# Antibody Fv variants against a bacterial DUF3630 family protein

The starting design is an antibody Fv that sits across the strands and adjoining loops of its target, a bacterial DUF3630 family protein. All structures and binding effects described here are computed predictions rather than measurements. Numbering is sequential along each chain.

Target: MNIYQVRLDKEAVSLAIRGDIDVDRFDDFAEPLAVALDCRVLERQWGADRHQWLLDFEGCRLWLNFEFYGDVAWLASDREEDLEVLEFLASLLKPLIREEQP

Starting design: VH: EVQLVESGGGLVQPGGSLRLSCAASGFTFSEYGYNWVRQAPGKGLEWVGEIRLIFGFVTTHYAESVKGRFTISRDDSKNSLYLQMNSLKTEDTAVYYCAREPYRFSISGLSYLGEAPWGQGTTVTVSS VL: DIVMTQTPLSLSVTPGQPASISCKSSQSLESKGMPIRLNWVLQKPGQSPQRLIYEASKRASGVPDRFSGSGSGTDFTLKISRVEAEDVGVYYCMQDKKPKTFGQGTKLEIK

In CDR-H2, heavy I54, F55 and F57 cover a largely nonpolar patch around target A16, V72 and W74. CDR-H3 makes backbone hydrogen bonds to target D49 and R50. The light chain meets target W46, A48 and F68, and reaches the acidic target D24 through light S31 and K97. Each mutant is made from, and compared with, the best design so far, called the working design.

## 1. Heavy S106W

Under heavy S106W, predicted affinity moves sharply downward. Heavy S106 makes a backbone hydrogen bond to target R50, whereas the mutant cannot be placed reliably on the target. The bulky indole may not fit where serine does, displacing the loop that carries this bond. The starting design is kept.

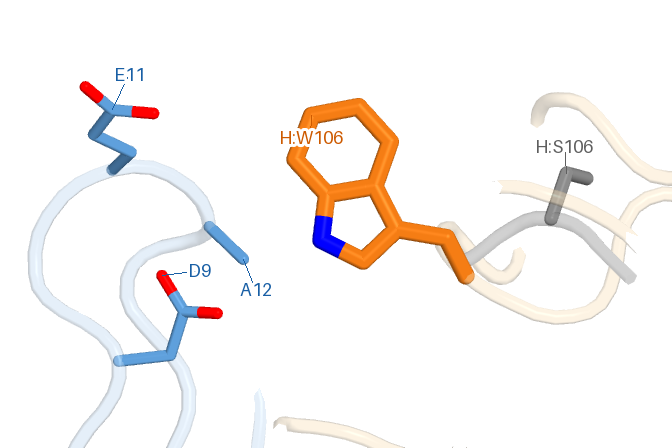
Heavy S106W is shown with the old side chain in gray, the new one in orange, and target D9, E11 and A12 in blue. Dashes in these pictures mark polar contacts in a single prediction; a bond that most other predictions lack is treated as absent in the text.

## 2. Heavy I54V and F55Y

After heavy I54V and F55Y, the binder is expected to show a large loss in affinity relative to the working design. Heavy I54 rests on target V72, while heavy F55 lies against target D9, S14, A16 and W74 and makes a backbone hydrogen bond to target R7. The mutant has no well-defined binding mode. Valine removes a carbon and tyrosine adds a hydroxyl that may be costly to bury, but their effects cannot be separated. Neither is retained.

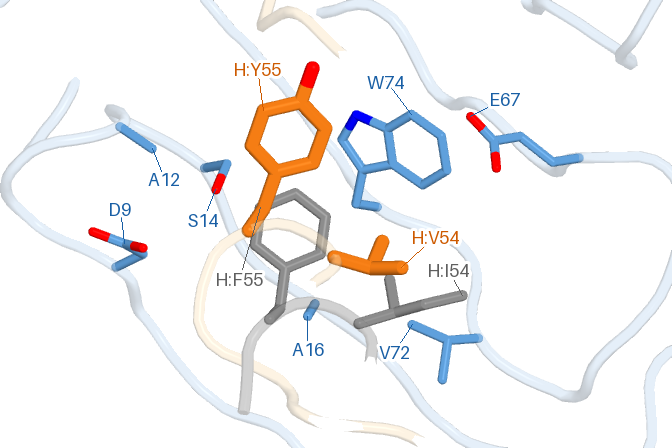
Heavy I54V and F55Y appear with target residues including A16, V72 and W74.

## 3. Heavy R52I and G56L

With heavy R52I and G56L, interaction with the target is predicted to be strongly disfavoured. Heavy R52 lies against target Y69 and hydrogen-bonds to its backbone, and heavy G56 only grazes target R7. The mutant's placement is uncertain. Isoleucine lacks arginine's polar group and leucine adds bulk where there was no side chain, so either could contribute. Both are dropped.

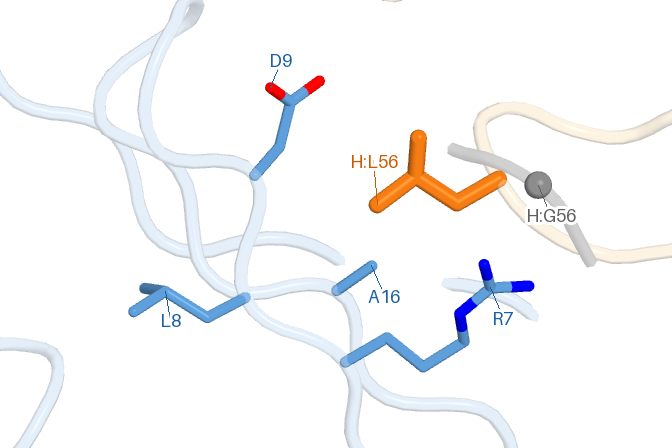
Heavy G56L is drawn beside target R7, L8, D9 and A16.

## 4. Heavy F55A

Under heavy F55A, computed affinity falls steeply. No dependable bound structure emerges. A methyl group probably leaves empty much of the space that phenylalanine fills between target D9, S14, A16 and W74, which suggests that this site needs substantial nonpolar volume. The working design is unchanged.

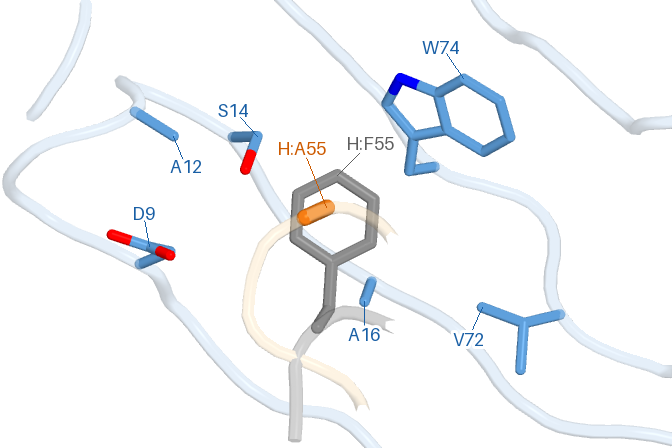
Heavy F55A is shown among target D9, S14, A16 and W74.

## 5. Heavy G56L

After heavy G56L alone, the binder shows a large predicted loss in affinity. Glycine's glancing contact with target R7 does not explain this, and the mutant's contacts cannot be assigned with confidence. Glycine may permit a backbone turn or a close approach that leucine prevents. The mutation is discarded. It could by itself account for mutant 3, so the effect of heavy R52I remains unknown.

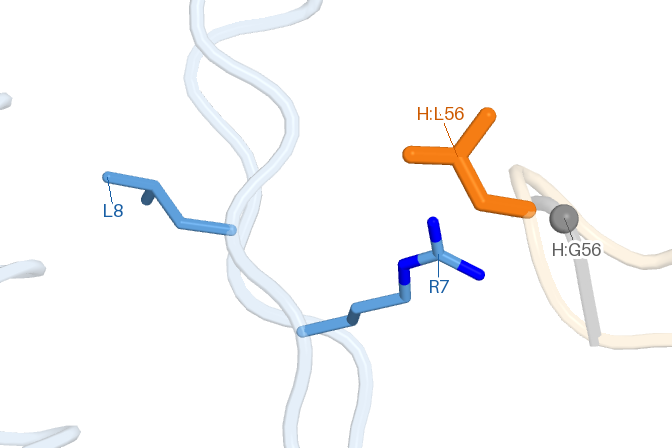
Heavy G56L appears next to target R7 and L8.

## 6. Heavy F55A and I107R

With heavy F55A and I107R, modelled binding is heavily disfavoured. Heavy I107 touches target A12 and makes a backbone hydrogen bond to target R50, but the mutant settles into no clear position. Arginine brings charge to a nonpolar contact, although losing the heavy F55 ring beside target W74 is already enough for a large drop. Neither mutation is carried forward.

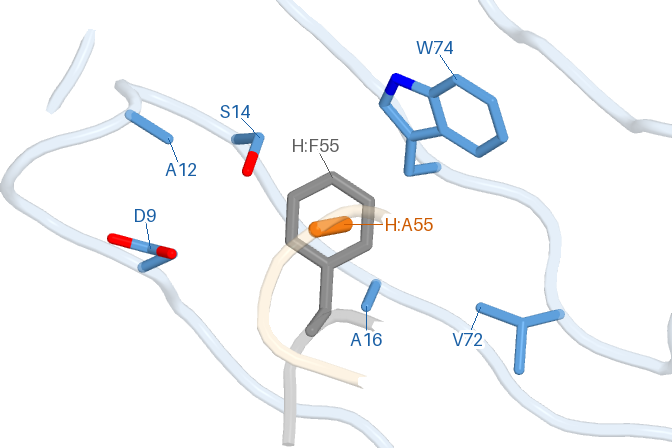
Heavy F55A is drawn with target D9, A12, S14, A16, V72 and W74.

## 7. Light S31D

Under light S31D, predicted affinity moves downward. Light S31 hydrogen-bonds to target D24, and aspartate instead places a negative charge close to that carboxylate. Exchanging a hydrogen-bond donor for a like charge is the likely cause, and serine stays.

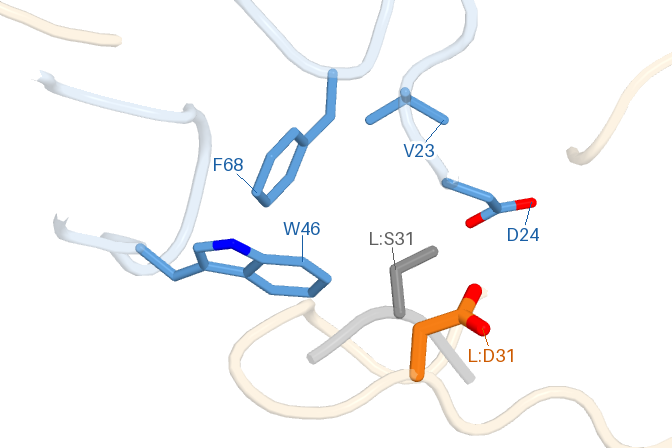
Light S31D is shown with target V23, D24, W46 and F68.

## 8. Heavy F55I

After heavy F55I, the binder is expected to have much lower affinity than the working design. Its bound arrangement is unresolved. Isoleucine is hydrophobic, but it branches next to the backbone and may be unable to follow phenylalanine toward target A16 and W74. Shape therefore seems to matter as well as nonpolar character. The mutation is set aside.

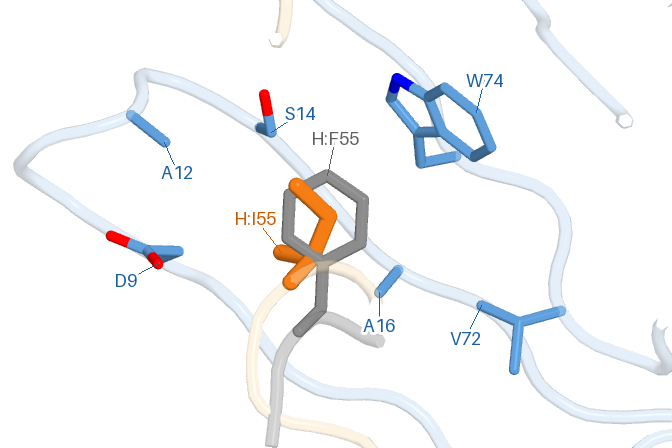
Heavy F55I appears among target D9, S14, A16 and W74.

## 9. Heavy F55P

With heavy F55P, the interaction is computed to be strongly disfavoured, and no reliable complex is obtained. Proline lacks phenylalanine's reach, constrains the loop and has no amide hydrogen. It could thus disturb both the packing around target W74 and the backbone hydrogen bond to target R7. The working design stays as it is.

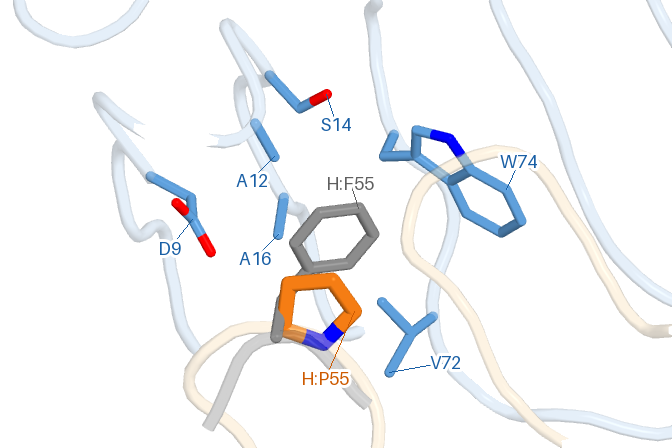
Heavy F55P is laid onto the earlier design's pose, beside target D9, S14, A16 and W74.

## 10. Heavy R52H

Under heavy R52H, predicted affinity moves upward. Histidine keeps the contact with target Y69 but gives up arginine's hydrogen bond to its backbone, so the contacts alone do not explain the gain. A compact ring may sit against tyrosine at less cost than a long, flexible, charged side chain. This mutant becomes the working design.

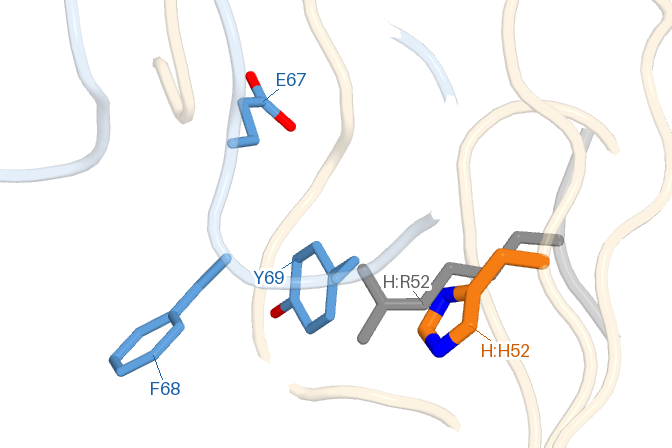
Heavy R52H is shown with target E67, F68 and Y69.

## 11. Heavy F55R and G109F

After heavy F55R and G109F, the binder shows a large computed loss in affinity relative to the working design. Heavy F55 covers the patch around target A16 and W74, and heavy G109 lightly brushes target D49, R50 and E67. The mutant cannot be positioned with any certainty. Arginine may bury a charge and phenylalanine may crowd CDR-H3, but neither is tested alone. Both are dropped.

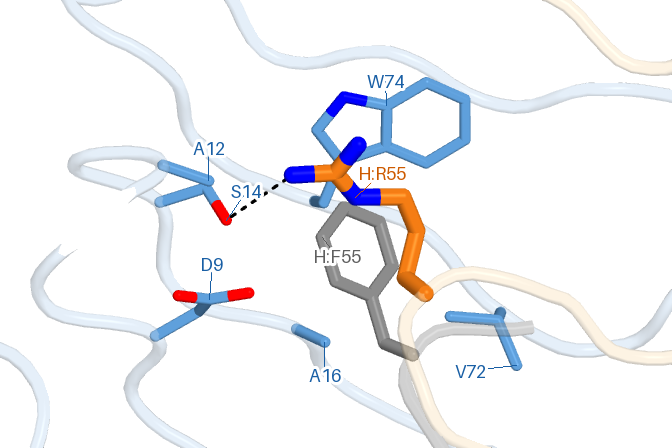
Heavy F55R is drawn among target D9, S14, A16 and W74.

## 12. Light P35A

With light P35A, interaction with the target is predicted to be favoured. Light P35 rests against target A48, whereas alanine forms a backbone-to-backbone hydrogen bond with it. Replacing proline frees an amide hydrogen, which plausibly explains the new bond and the gain. Neighbouring light M34 picks up target A48 and H51 while losing target F68. The mutation joins heavy R52H in the working design.

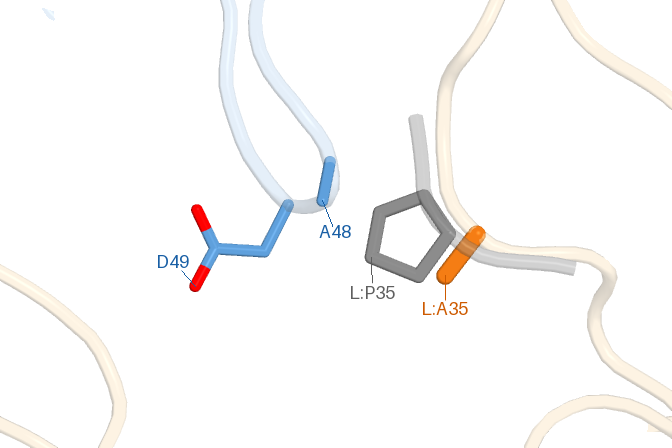
Light P35A appears beside target A48 and D49.

## 13. Heavy F55L and L110N

Under heavy F55L and L110N, modelled affinity rises. Heavy L55 preserves the backbone hydrogen bond to target R7 and the contacts with target D9, S14, A16 and W74. Leucine branches farther from the backbone than isoleucine, which may let it fit where the ring did.

Heavy L110 makes a backbone hydrogen bond to target D49 and touches target D49, E67 and Y69, while asparagine lies against target A48 instead. Elsewhere, heavy I54 gains contact with target W74, and new backbone hydrogen bonds join heavy I107 to target W74 and heavy S108 to target Q52. CDR-H3 may be better seated, but the gain cannot be assigned to either mutation alone. Both are carried forward.

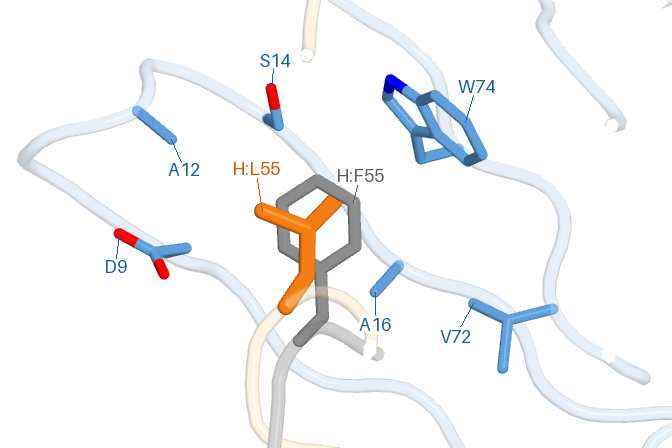
Heavy F55L is shown among target D9, S14, A16 and W74.

## 14. Light K97A and K98L

After light K97A and K98L, the binder is predicted to have far lower affinity than the working design. Light K97 forms a salt bridge with target D24 and leans on target F68, and light K98 pairs with target D22 and D24. In the mutant, light A97 only skims target A48 and light L98 lies against target F68. Also lost are the contacts of heavy F57 with target V6 and light S31 with target F68, and the backbone hydrogen bond between heavy I107 and target R50. Removing both positive charges from beside an acidic loop probably drives the loss, though each lysine's share is unknown. Both lysines are kept.

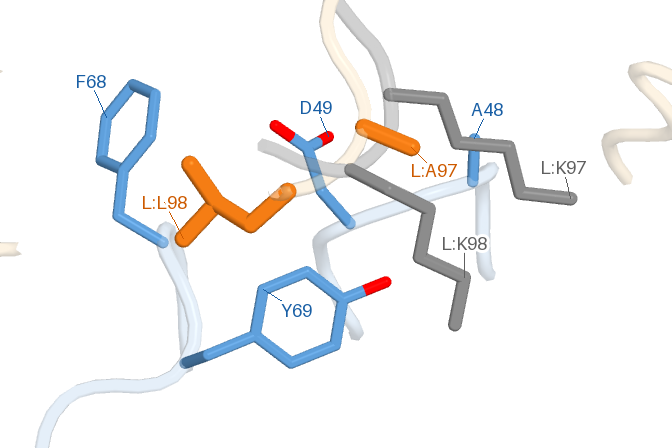
Light K97A and K98L are shown near target A48, D49, F68 and Y69, with the old binder laid onto the new pose.

## Final design and target preferences

The best design is mutant 13, which carries heavy R52H, F55L and L110N with light P35A. Its predicted binding is far better than that of the starting design, and its interface is modelled with confidence.

Final design: VH: EVQLVESGGGLVQPGGSLRLSCAASGFTFSEYGYNWVRQAPGKGLEWVGEIHLILGFVTTHYAESVKGRFTISRDDSKNSLYLQMNSLKTEDTAVYYCAREPYRFSISGNSYLGEAPWGQGTTVTVSS VL: DIVMTQTPLSLSVTPGQPASISCKSSQSLESKGMAIRLNWVLQKPGQSPQRLIYEASKRASGVPDRFSGSGSGTDFTLKISRVEAEDVGVYYCMQDKKPKTFGQGTKLEIK

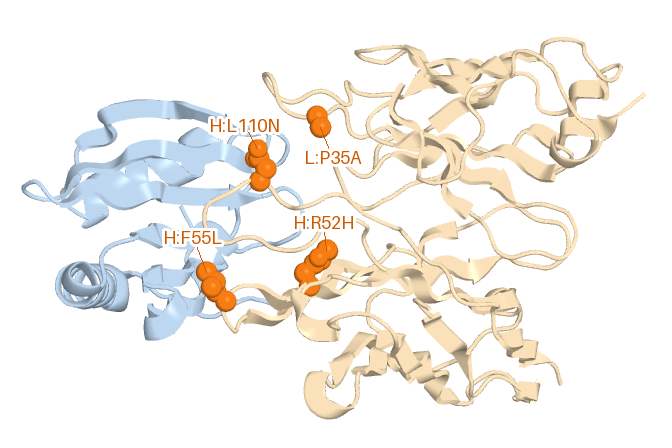
The final complex is shown with the target in pale blue, the binder in pale orange, and side chains that differ from the start as orange spheres.

The predictions favour nonpolar coverage of target A16, V72 and W74 by heavy positions 54, 55 and 57. Heavy 55 accepts phenylalanine, or leucine as tested alongside heavy N110. Alanine, isoleucine and proline fare poorly there, as do the double mutants containing tyrosine or arginine. At heavy 52, histidine is preferred to arginine against target Y69.

Around target A48 to Q52, the better designs make backbone hydrogen bonds through heavy 106 to 109 and through light 35, where alanine is preferred to proline. The acidic loop bearing target D22 and D24 is best matched by lysines at light 97 and 98 and a neutral hydrogen-bond donor at light 31. The predictions argue against bulky replacements for heavy G56 or S106, a negative charge beside target D24, and removal of the light-chain lysine pair.